# Side-chain variation in a nanobody designed against a bacterial nucleotidyl transferase domain

The target is a bacterial polymerase nucleotidyl transferase domain-containing protein.

Target sequence: MDPLIEAHRQEILRLARKRGAERIRVFGSMAADRATETSDIDFLVEMQKGKSAFALGGLLKDLEDVLGRPVDMTTPNALHPAIRDKILREAVEL

Starting nanobody, numbered sequentially along the chain: EVQLVESGGGLVQPGGSLRLSCAASGFTFSSYYMSWVRQAPGKGLEWIGRIDTGGTTDYNPSLKSLVTISRDNSKNTLYLQMNSLRAEDTATYYCATSLFPRRNVLLAHYWGQGTTVTVSS

A model of the two together, with the target as the first chain:
Amino acid sequence: MDPLIEAHRQEILRLARKRGAERIRVFGSMAADRATETSDIDFLVEMQKGKSAFALGGLLKDLEDVLGRPVDMTTPNALHPAIRDKILREAVEL
Amino acid sequence: EVQLVESGGGLVQPGGSLRLSCAASGFTFSSYYMSWVRQAPGKGLEWIGRIDTGGTTDYNPSLKSLVTISRDNSKNTLYLQMNSLRAEDTATYYCATSLFPRRNVLLAHYWGQGTTVTVSS
């Protein structure tokens, strides 16, 4: 896990809970310790049933503000089947 | 709900041309970036290109000379024009979009089922 994520772990978890996320994971370069100073941060999120797309967008904005880096965010069900299994294996719980 | 349905795939000879369509519904099409992605048999996903709400396109440099992406917001339809097709362009072609502008097209939130293009003599 990249040190940037570790340094902000509790704030990330707090914002996720505030926005109604039941689960938040990191994948890609930040999870695999291959990140550079310009790497995006990839989150895999599962929202509570009934939460709107607005809540997901709110969480994305909050995390970009806290981390000072571009953030990508998606859900397990949104992943294309060709990449889903790889991302699910690579993802790390926060 | 959001639906994306690709069409126009089929068998085409090398050197031929083909136009794919993606019919969109369940969201305000004109307000979203749209993308094309393909997957050749046995390969991973390859980004083709993206088109913004104003019609500005951004292409994978390796495919830029072969493809043109356009959109018709009045018909809620995204297009992919492909020219000078080669056997290596054989793939399933997907349209995709995201709830918010995305940097990584492969992490799009909505995908079509795909339409298959086969380039063969």

All structures and binding outcomes described here are computed rather than measured.

Trial 1. L107P changes a leucine in the binder's CDR3 loop that rests against target F27 and D72. For this variant, predicted binding deteriorates sharply relative to the starting design, and no reliable complex emerges. Proline shortens the side chain and constrains the backbone, either of which could disturb the fit.

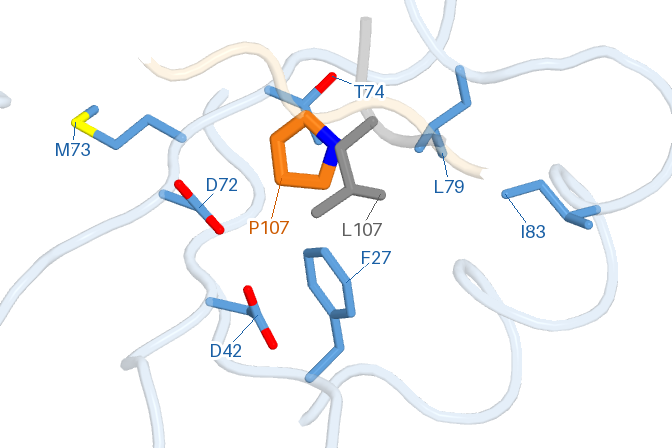
L107P near target F27, D42, D72, M73, T74, L79 and I83, with the old side chain gray, the new one orange and target residues blue. Only one of the repeated predictions is pictured each time, with dashes for its possible hydrogen bonds; the description keeps to bonds found in a majority of the models.

Trial 2. R102P/N104H/H109Q alters CDR3, where R102 has no stable contact, N104 grazes target D72, and H109 lies against target T74 while hydrogen bonding to the target M73 backbone. The predicted effect on binding is strongly unfavorable. The variant cannot be placed with confidence; loss of the histidine's contacts and strain from proline are both possible causes.

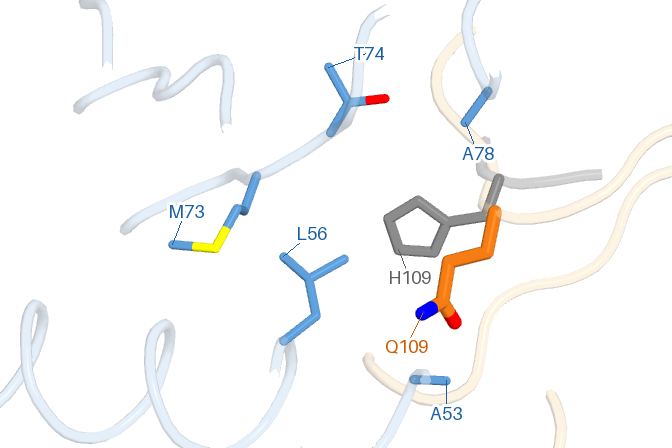
H109Q beside target A53, L56, M73, T74 and A78.

Trial 3. A108W replaces a CDR3 alanine in light contact with target T74 and A78. If the binder acquires this change, the complex is expected to be much less stable. No dependable binding geometry results, perhaps because there is too little room here for an indole ring.

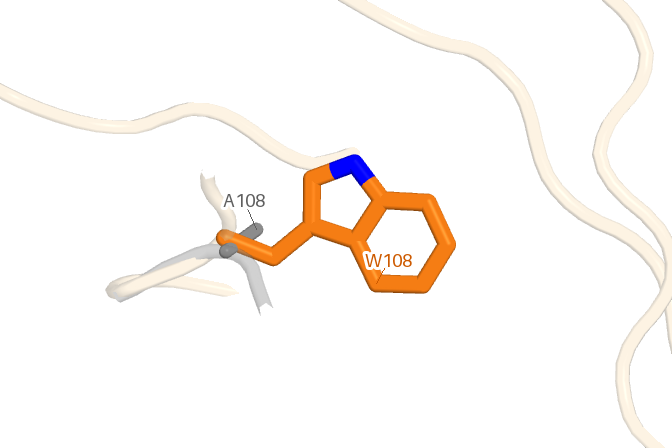
A108W, with the variant superimposed on the earlier design's pose.

Trial 4. L107V exchanges the leucine against target F27 and D72 for a shorter, β-branched residue. Predicted binding deteriorates greatly, and the binder's position becomes uncertain. Since valine is also nonpolar, hydrophobicity alone appears insufficient at this site.

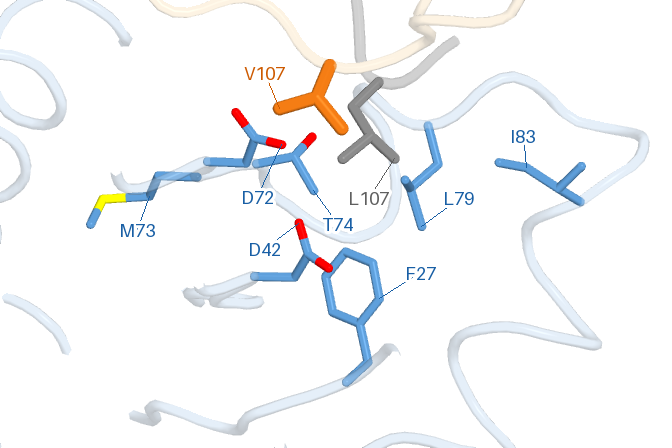
L107V with target F27, D42, D72, M73, T74, L79 and I83.

Trial 5. L107M offers the same target pair, F27 and D72, a longer, unbranched side chain. The computed verdict is strongly unfavorable, again without a well-defined complex. Together with proline and valine, methionine suggests that leucine's particular shape matters.

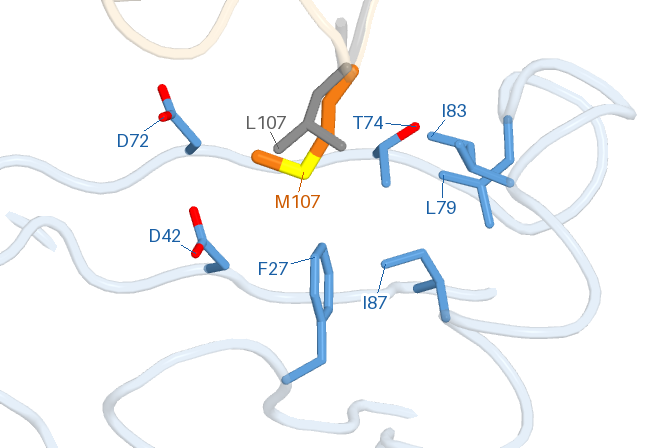
L107M among target F27, D42, D72, T74, L79, I83 and I87.

Trial 6. R102I replaces a CDR3 arginine that has no persistent partner on the target. With this change the complex is predicted to be more stable, and the variant becomes the current lead. I102 packs against target D72, and the backbones of binder R103 and L107 gain hydrogen bonds to target D72 and T74, respectively. Binder L107 loses its packing with target D72, and framework W111 its bond to the target A78 backbone. A compact nonpolar residue may help CDR3 settle along the target strand spanning D72 to T74.

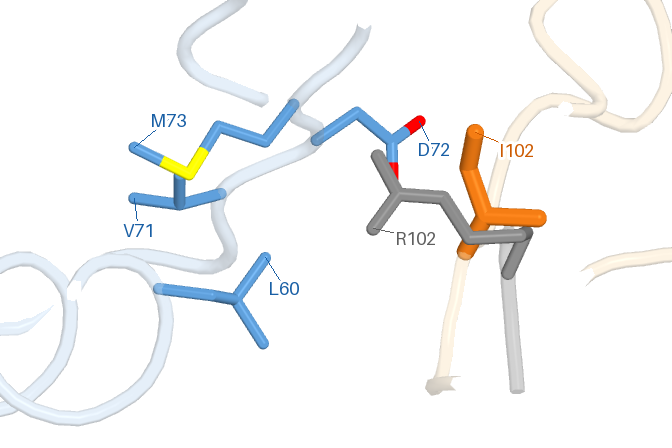
R102I near target L60, V71, D72 and M73.

Trial 7. I102T changes the isoleucine that now lies against target D72. Predicted binding falls far below that of the current lead, and no trustworthy orientation is found. Threonine keeps the β-branch but is smaller and polar, so nonpolar bulk is probably what this position requires.

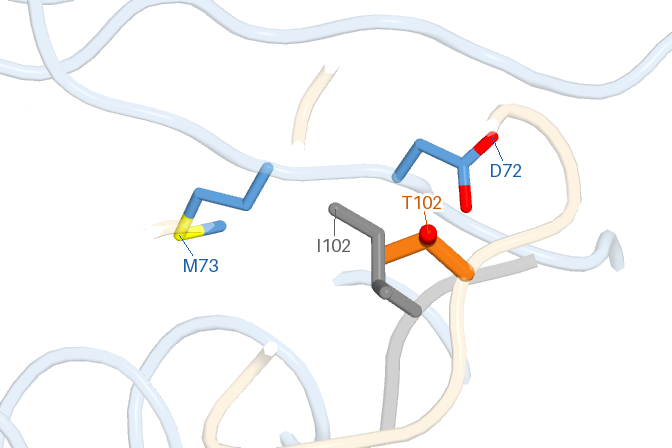
I102T beside target D72 and M73.

Trial 8. R103S/N104S/L106V shortens three CDR3 side chains. R103 forms a salt bridge with target E64 and contacts target P70, the backbones of R103 and N104 bond to target D72, and L106 brushes target I83. The prediction for binding is strongly unfavorable, with the complex left unresolved. Serine can supply neither the charge nor the reach of R103, although the other changes may also contribute.

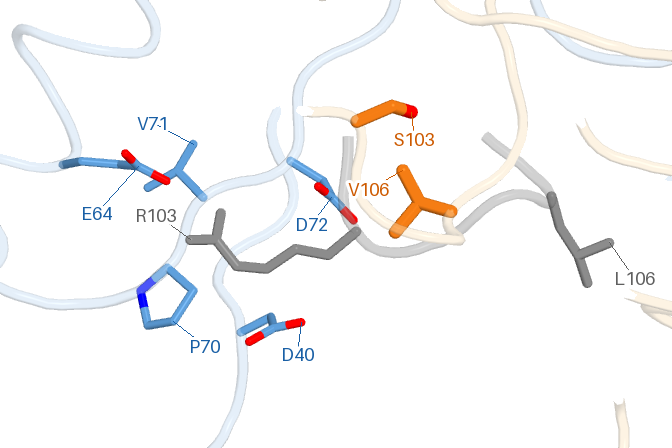
R103S and L106V superimposed on the earlier design's pose, with target D40, E64, P70, V71 and D72.

Trial 9. N104R adds a positive charge at a CDR3 residue whose backbone bonds to target D72. The resulting complex is expected to be less stable. R104 keeps that bond, packs against target D42 and D72, and forms a salt bridge with target D42. Binder R103 switches its salt bridge from target E64 to D40, while packing against target D72 passes from binder I102 to L107. The rearrangement, or the cost of desolvating the charges, may outweigh the new ion pair.

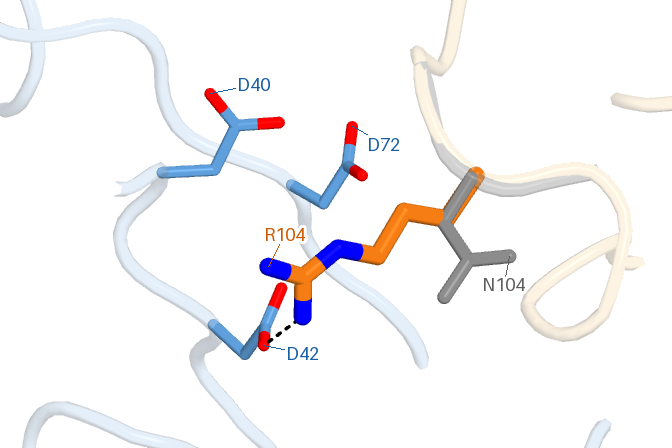
N104R with target D40, D42 and D72.

Trial 10. V105P changes a CDR3 valine with no lasting target contact. Predicted binding improves, making R102I/V105P the current lead. P105 likewise has no steady partner, but binder R103 gains packing against target D40 and W111 recovers its bond to the target A78 backbone. Binder I102 loses its packing with target D72, and L107 its backbone bond to target T74. The benefit appears indirect, possibly through the loop conformation adopted once valine is gone.

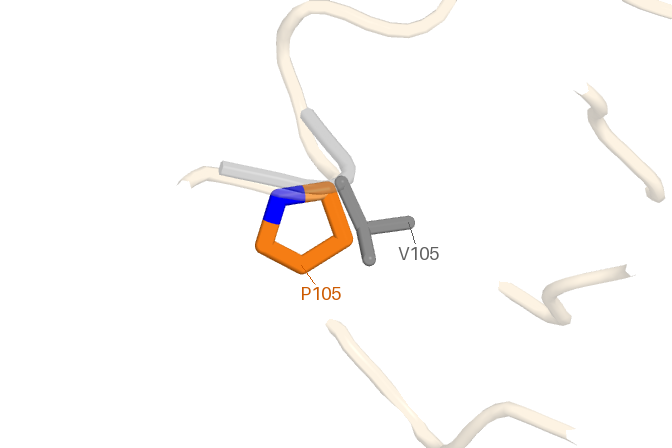
Close view of V105P in the binder.

Trial 11. F100L/L106D/L107N alters three hydrophobic CDR3 residues. F100 covers target L56, G57, L60 and M73, L106 grazes target I83, and L107 meets target F27. The computed effect on binding is strongly unfavorable, and no reliable arrangement is obtained. Removing so much nonpolar surface is a plausible cause, though the individual contributions cannot be separated.

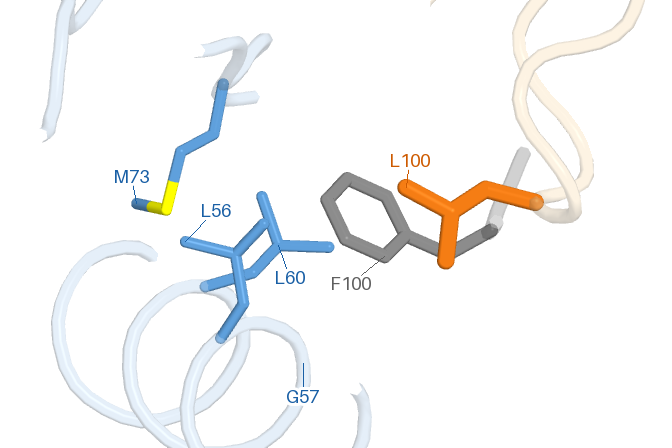
F100L superimposed on the earlier design's pose, with target L56, G57, L60 and M73.

Trial 12. F100L/N104H/L107Y changes the phenylalanine on the target L56 to L60 helix, the asparagine whose backbone bonds to target D72, and the leucine on target F27. The modelled complex is much less stable. L100 retains only target L56, and binder L99 loses target A53. H104 keeps the backbone bond, while Y107 reaches target F27, I83 and I87. Poorer coverage of the helix may be responsible, but the bulkier tyrosine could carry its own cost.

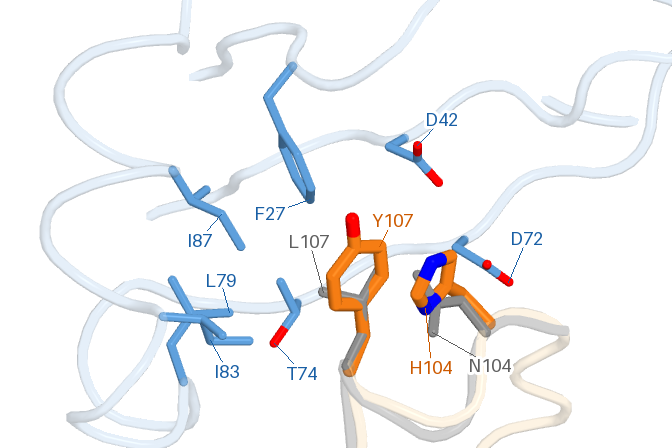
L107Y and N104H near target F27, D42, D72, T74, L79, I83 and I87.

Trial 13. H109F replaces the CDR3 histidine that contacts target T74 and bonds to the target M73 backbone. For this variant, predicted binding deteriorates. F109 lies against target L56, T75 and A78 instead, while binder L99 loses target A53 and binder F100 loses target M73. A phenyl ring cannot make the histidine's hydrogen bond, and its new packing apparently does not compensate.

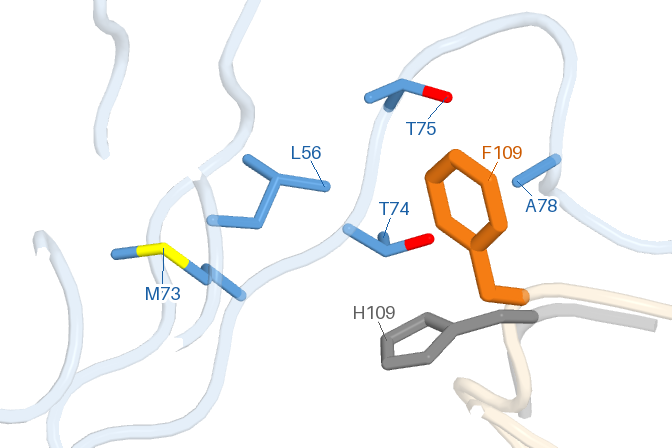
H109F with target L56, M73, T74, T75 and A78.

Trial 14. L107N puts a polar amide of similar size in place of the leucine on target F27. Evaluated computationally, its effect on binding is strongly unfavorable. N107 still touches target F27 and adds hydrogen bonds to target D42 and D72. These probably repay too little of the cost of drawing polar groups out of water and giving up leucine's hydrophobic fit.

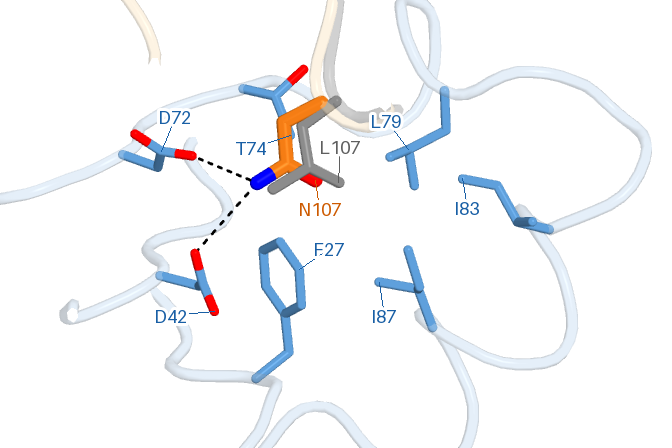
L107N among target F27, D42, D72, T74, L79, I83 and I87.

Trial 15. F100Y/N104D/L106V alters the ring on target L56, G57, L60 and M73, the residue bonded through its backbone to target D72, and the leucine skimming target I83. The complex is predicted to be far less stable. Y100 keeps the helix contacts but trades packing against target M73 for a bond to its backbone; D104 and V106 preserve the earlier contacts. These small differences do not explain the loss, though a buried hydroxyl or repulsion between D104 and the target's aspartates might.

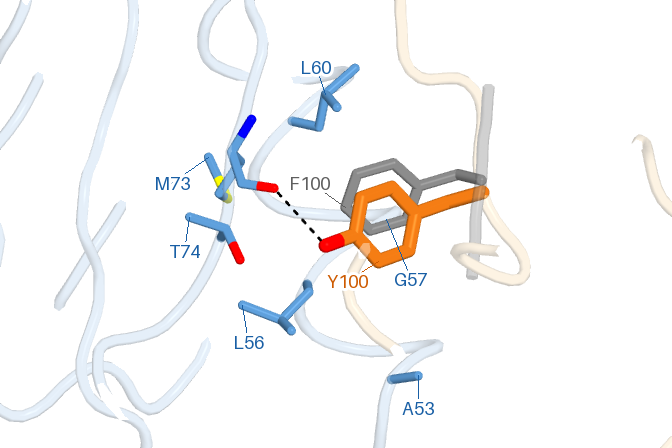
F100Y beside target A53, L56, G57, L60, M73 and T74.

Trial 16. F100R substitutes a charged, flexible chain for the ring covering target L56, G57, L60 and M73. Predicted binding deteriorates severely. R100 only grazes target L56, binder L99 loses target A53, and W111 loses its bond to target A78, although I102 regains packing with target D72. This largely nonpolar patch seems poorly suited to a guanidinium group.

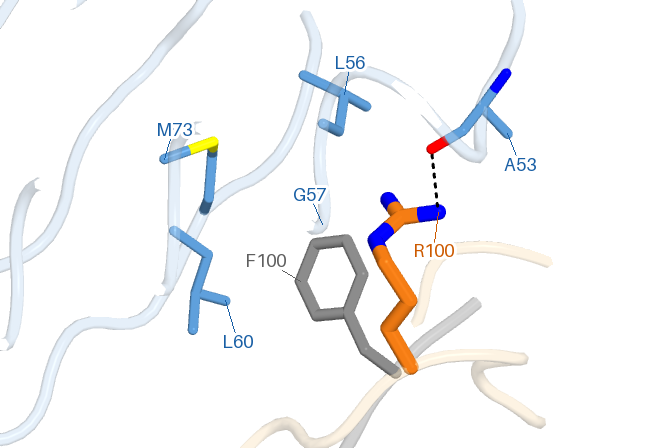
F100R near target A53, L56, G57, L60 and M73.

Trial 17. N104H changes only the asparagine whose backbone bonds to target D72. The predicted effect on binding is about neutral, and the current lead is retained. H104 keeps the bond, and binder I102 again packs against target D72. A main-chain interaction can plausibly survive some side-chain exchanges, and this tolerance points to F100L, L107Y or both as the likelier source of the loss in trial 12.

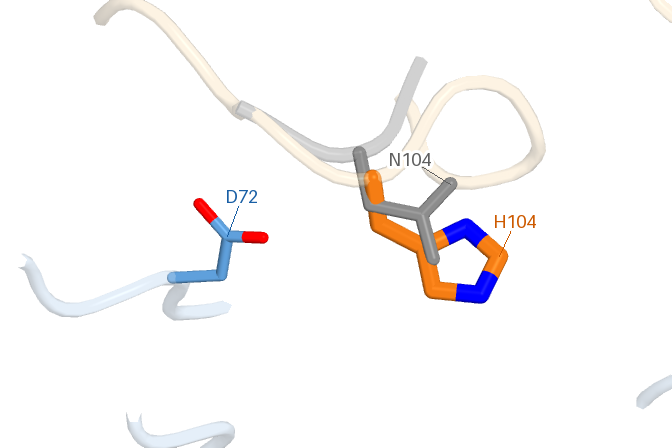
N104H beside target D72.

Trial 18. L99F/R103Y/L107F introduces three aromatic rings into CDR3. L99 contacts target A53 and L107 target F27, while R103 lies against target P70 and D40, forms a salt bridge with the latter, and bonds through its backbone to target D72. The complex is expected to be less stable. F99 has no consistent contact, and binder F100 loses target M73. Y103 keeps the backbone bond and covers target D40, P70, V71 and D72, and F107 touches target F27, D72, I83 and I87. The broader packing seemingly fails to offset the lost salt bridge and the losses at binder positions 99 and 100.

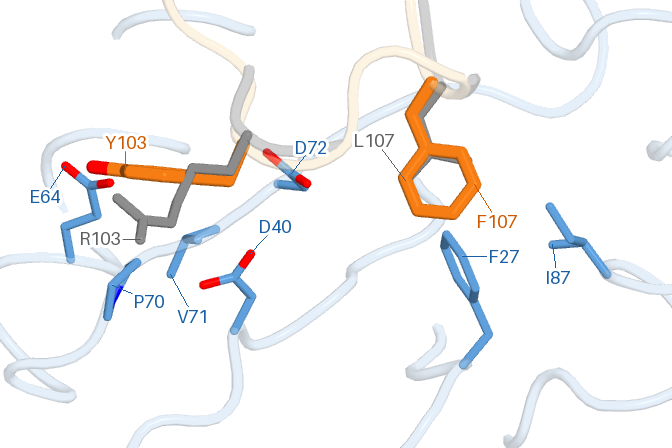
L107F and R103Y with target F27, D40, E64, P70, V71, D72 and I87.

Trial 19. L99Q/I102L/P105D changes the CDR3 leucine on target A53, the isoleucine now only brushing target D72, and the proline without a steady partner. Predicted binding improves, and the variant becomes the current lead. Q99 still rests on target A53, L102 packs against target D72, and D105 makes no stable contact. Binder L107 gains both packing and a backbone bond with target T74. The loop may sit better along the target strand, but no single change can be credited.

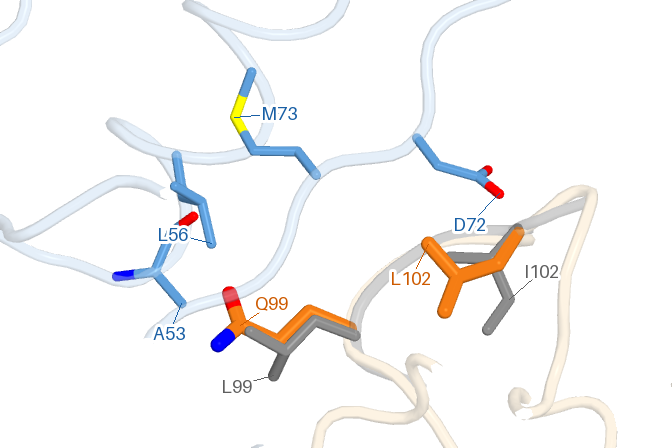
L99Q and I102L near target A53, L56, D72 and M73.

The best design overall is that of trial 19, which differs from the start by L99Q/R102L/V105D. Its predicted binding is far better than that of the starting design, and its interface is modelled with confidence.

Final sequence: EVQLVESGGGLVQPGGSLRLSCAASGFTFSSYYMSWVRQAPGKGLEWIGRIDTGGTTDYNPSLKSLVTISRDNSKNTLYLQMNSLRAEDTATYYCATSQFPLRNDLLAHYWGQGTTVTVSS

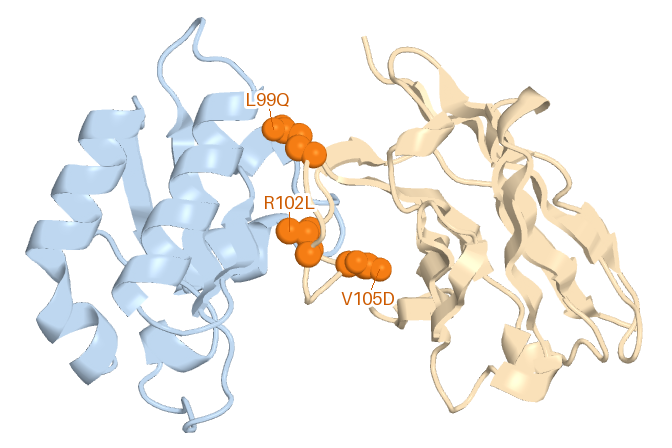
The whole final complex, with the target pale blue, the binder pale orange and the side chains that differ from the start as orange spheres.

Against this target, the predictions favor a CDR3 that follows the target's D72 to T74 strand, held by backbone hydrogen bonds from binder positions 103, 104 and 107. They favor phenylalanine at binder position 100 over target L56, G57, L60 and M73, leucine at 107 against target F27, and histidine at 109 to bond with the target M73 backbone. Binder position 102 does best with a branched nonpolar residue, isoleucine or leucine. Arginine at 103 pairs with target D40, although it is never varied alone. The binder's framework completes the interface, unchanged throughout: L45, Y94 and W111 gather around target H80, with L45 also reaching target A82 and I83 and W111 bonding to the target A78 backbone.

Elsewhere the predictions allow the binder more latitude: leucine or glutamine at 99, asparagine or histidine at 104, and proline or aspartate in place of valine at 105. They argue against arginine at 100 or 104, threonine at 102, tryptophan at 108, phenylalanine at 109, and every variant tried that replaces L107. On the whole, they favor preserving the close fit of F100, L107 and H109 over adding contacts that disturb it.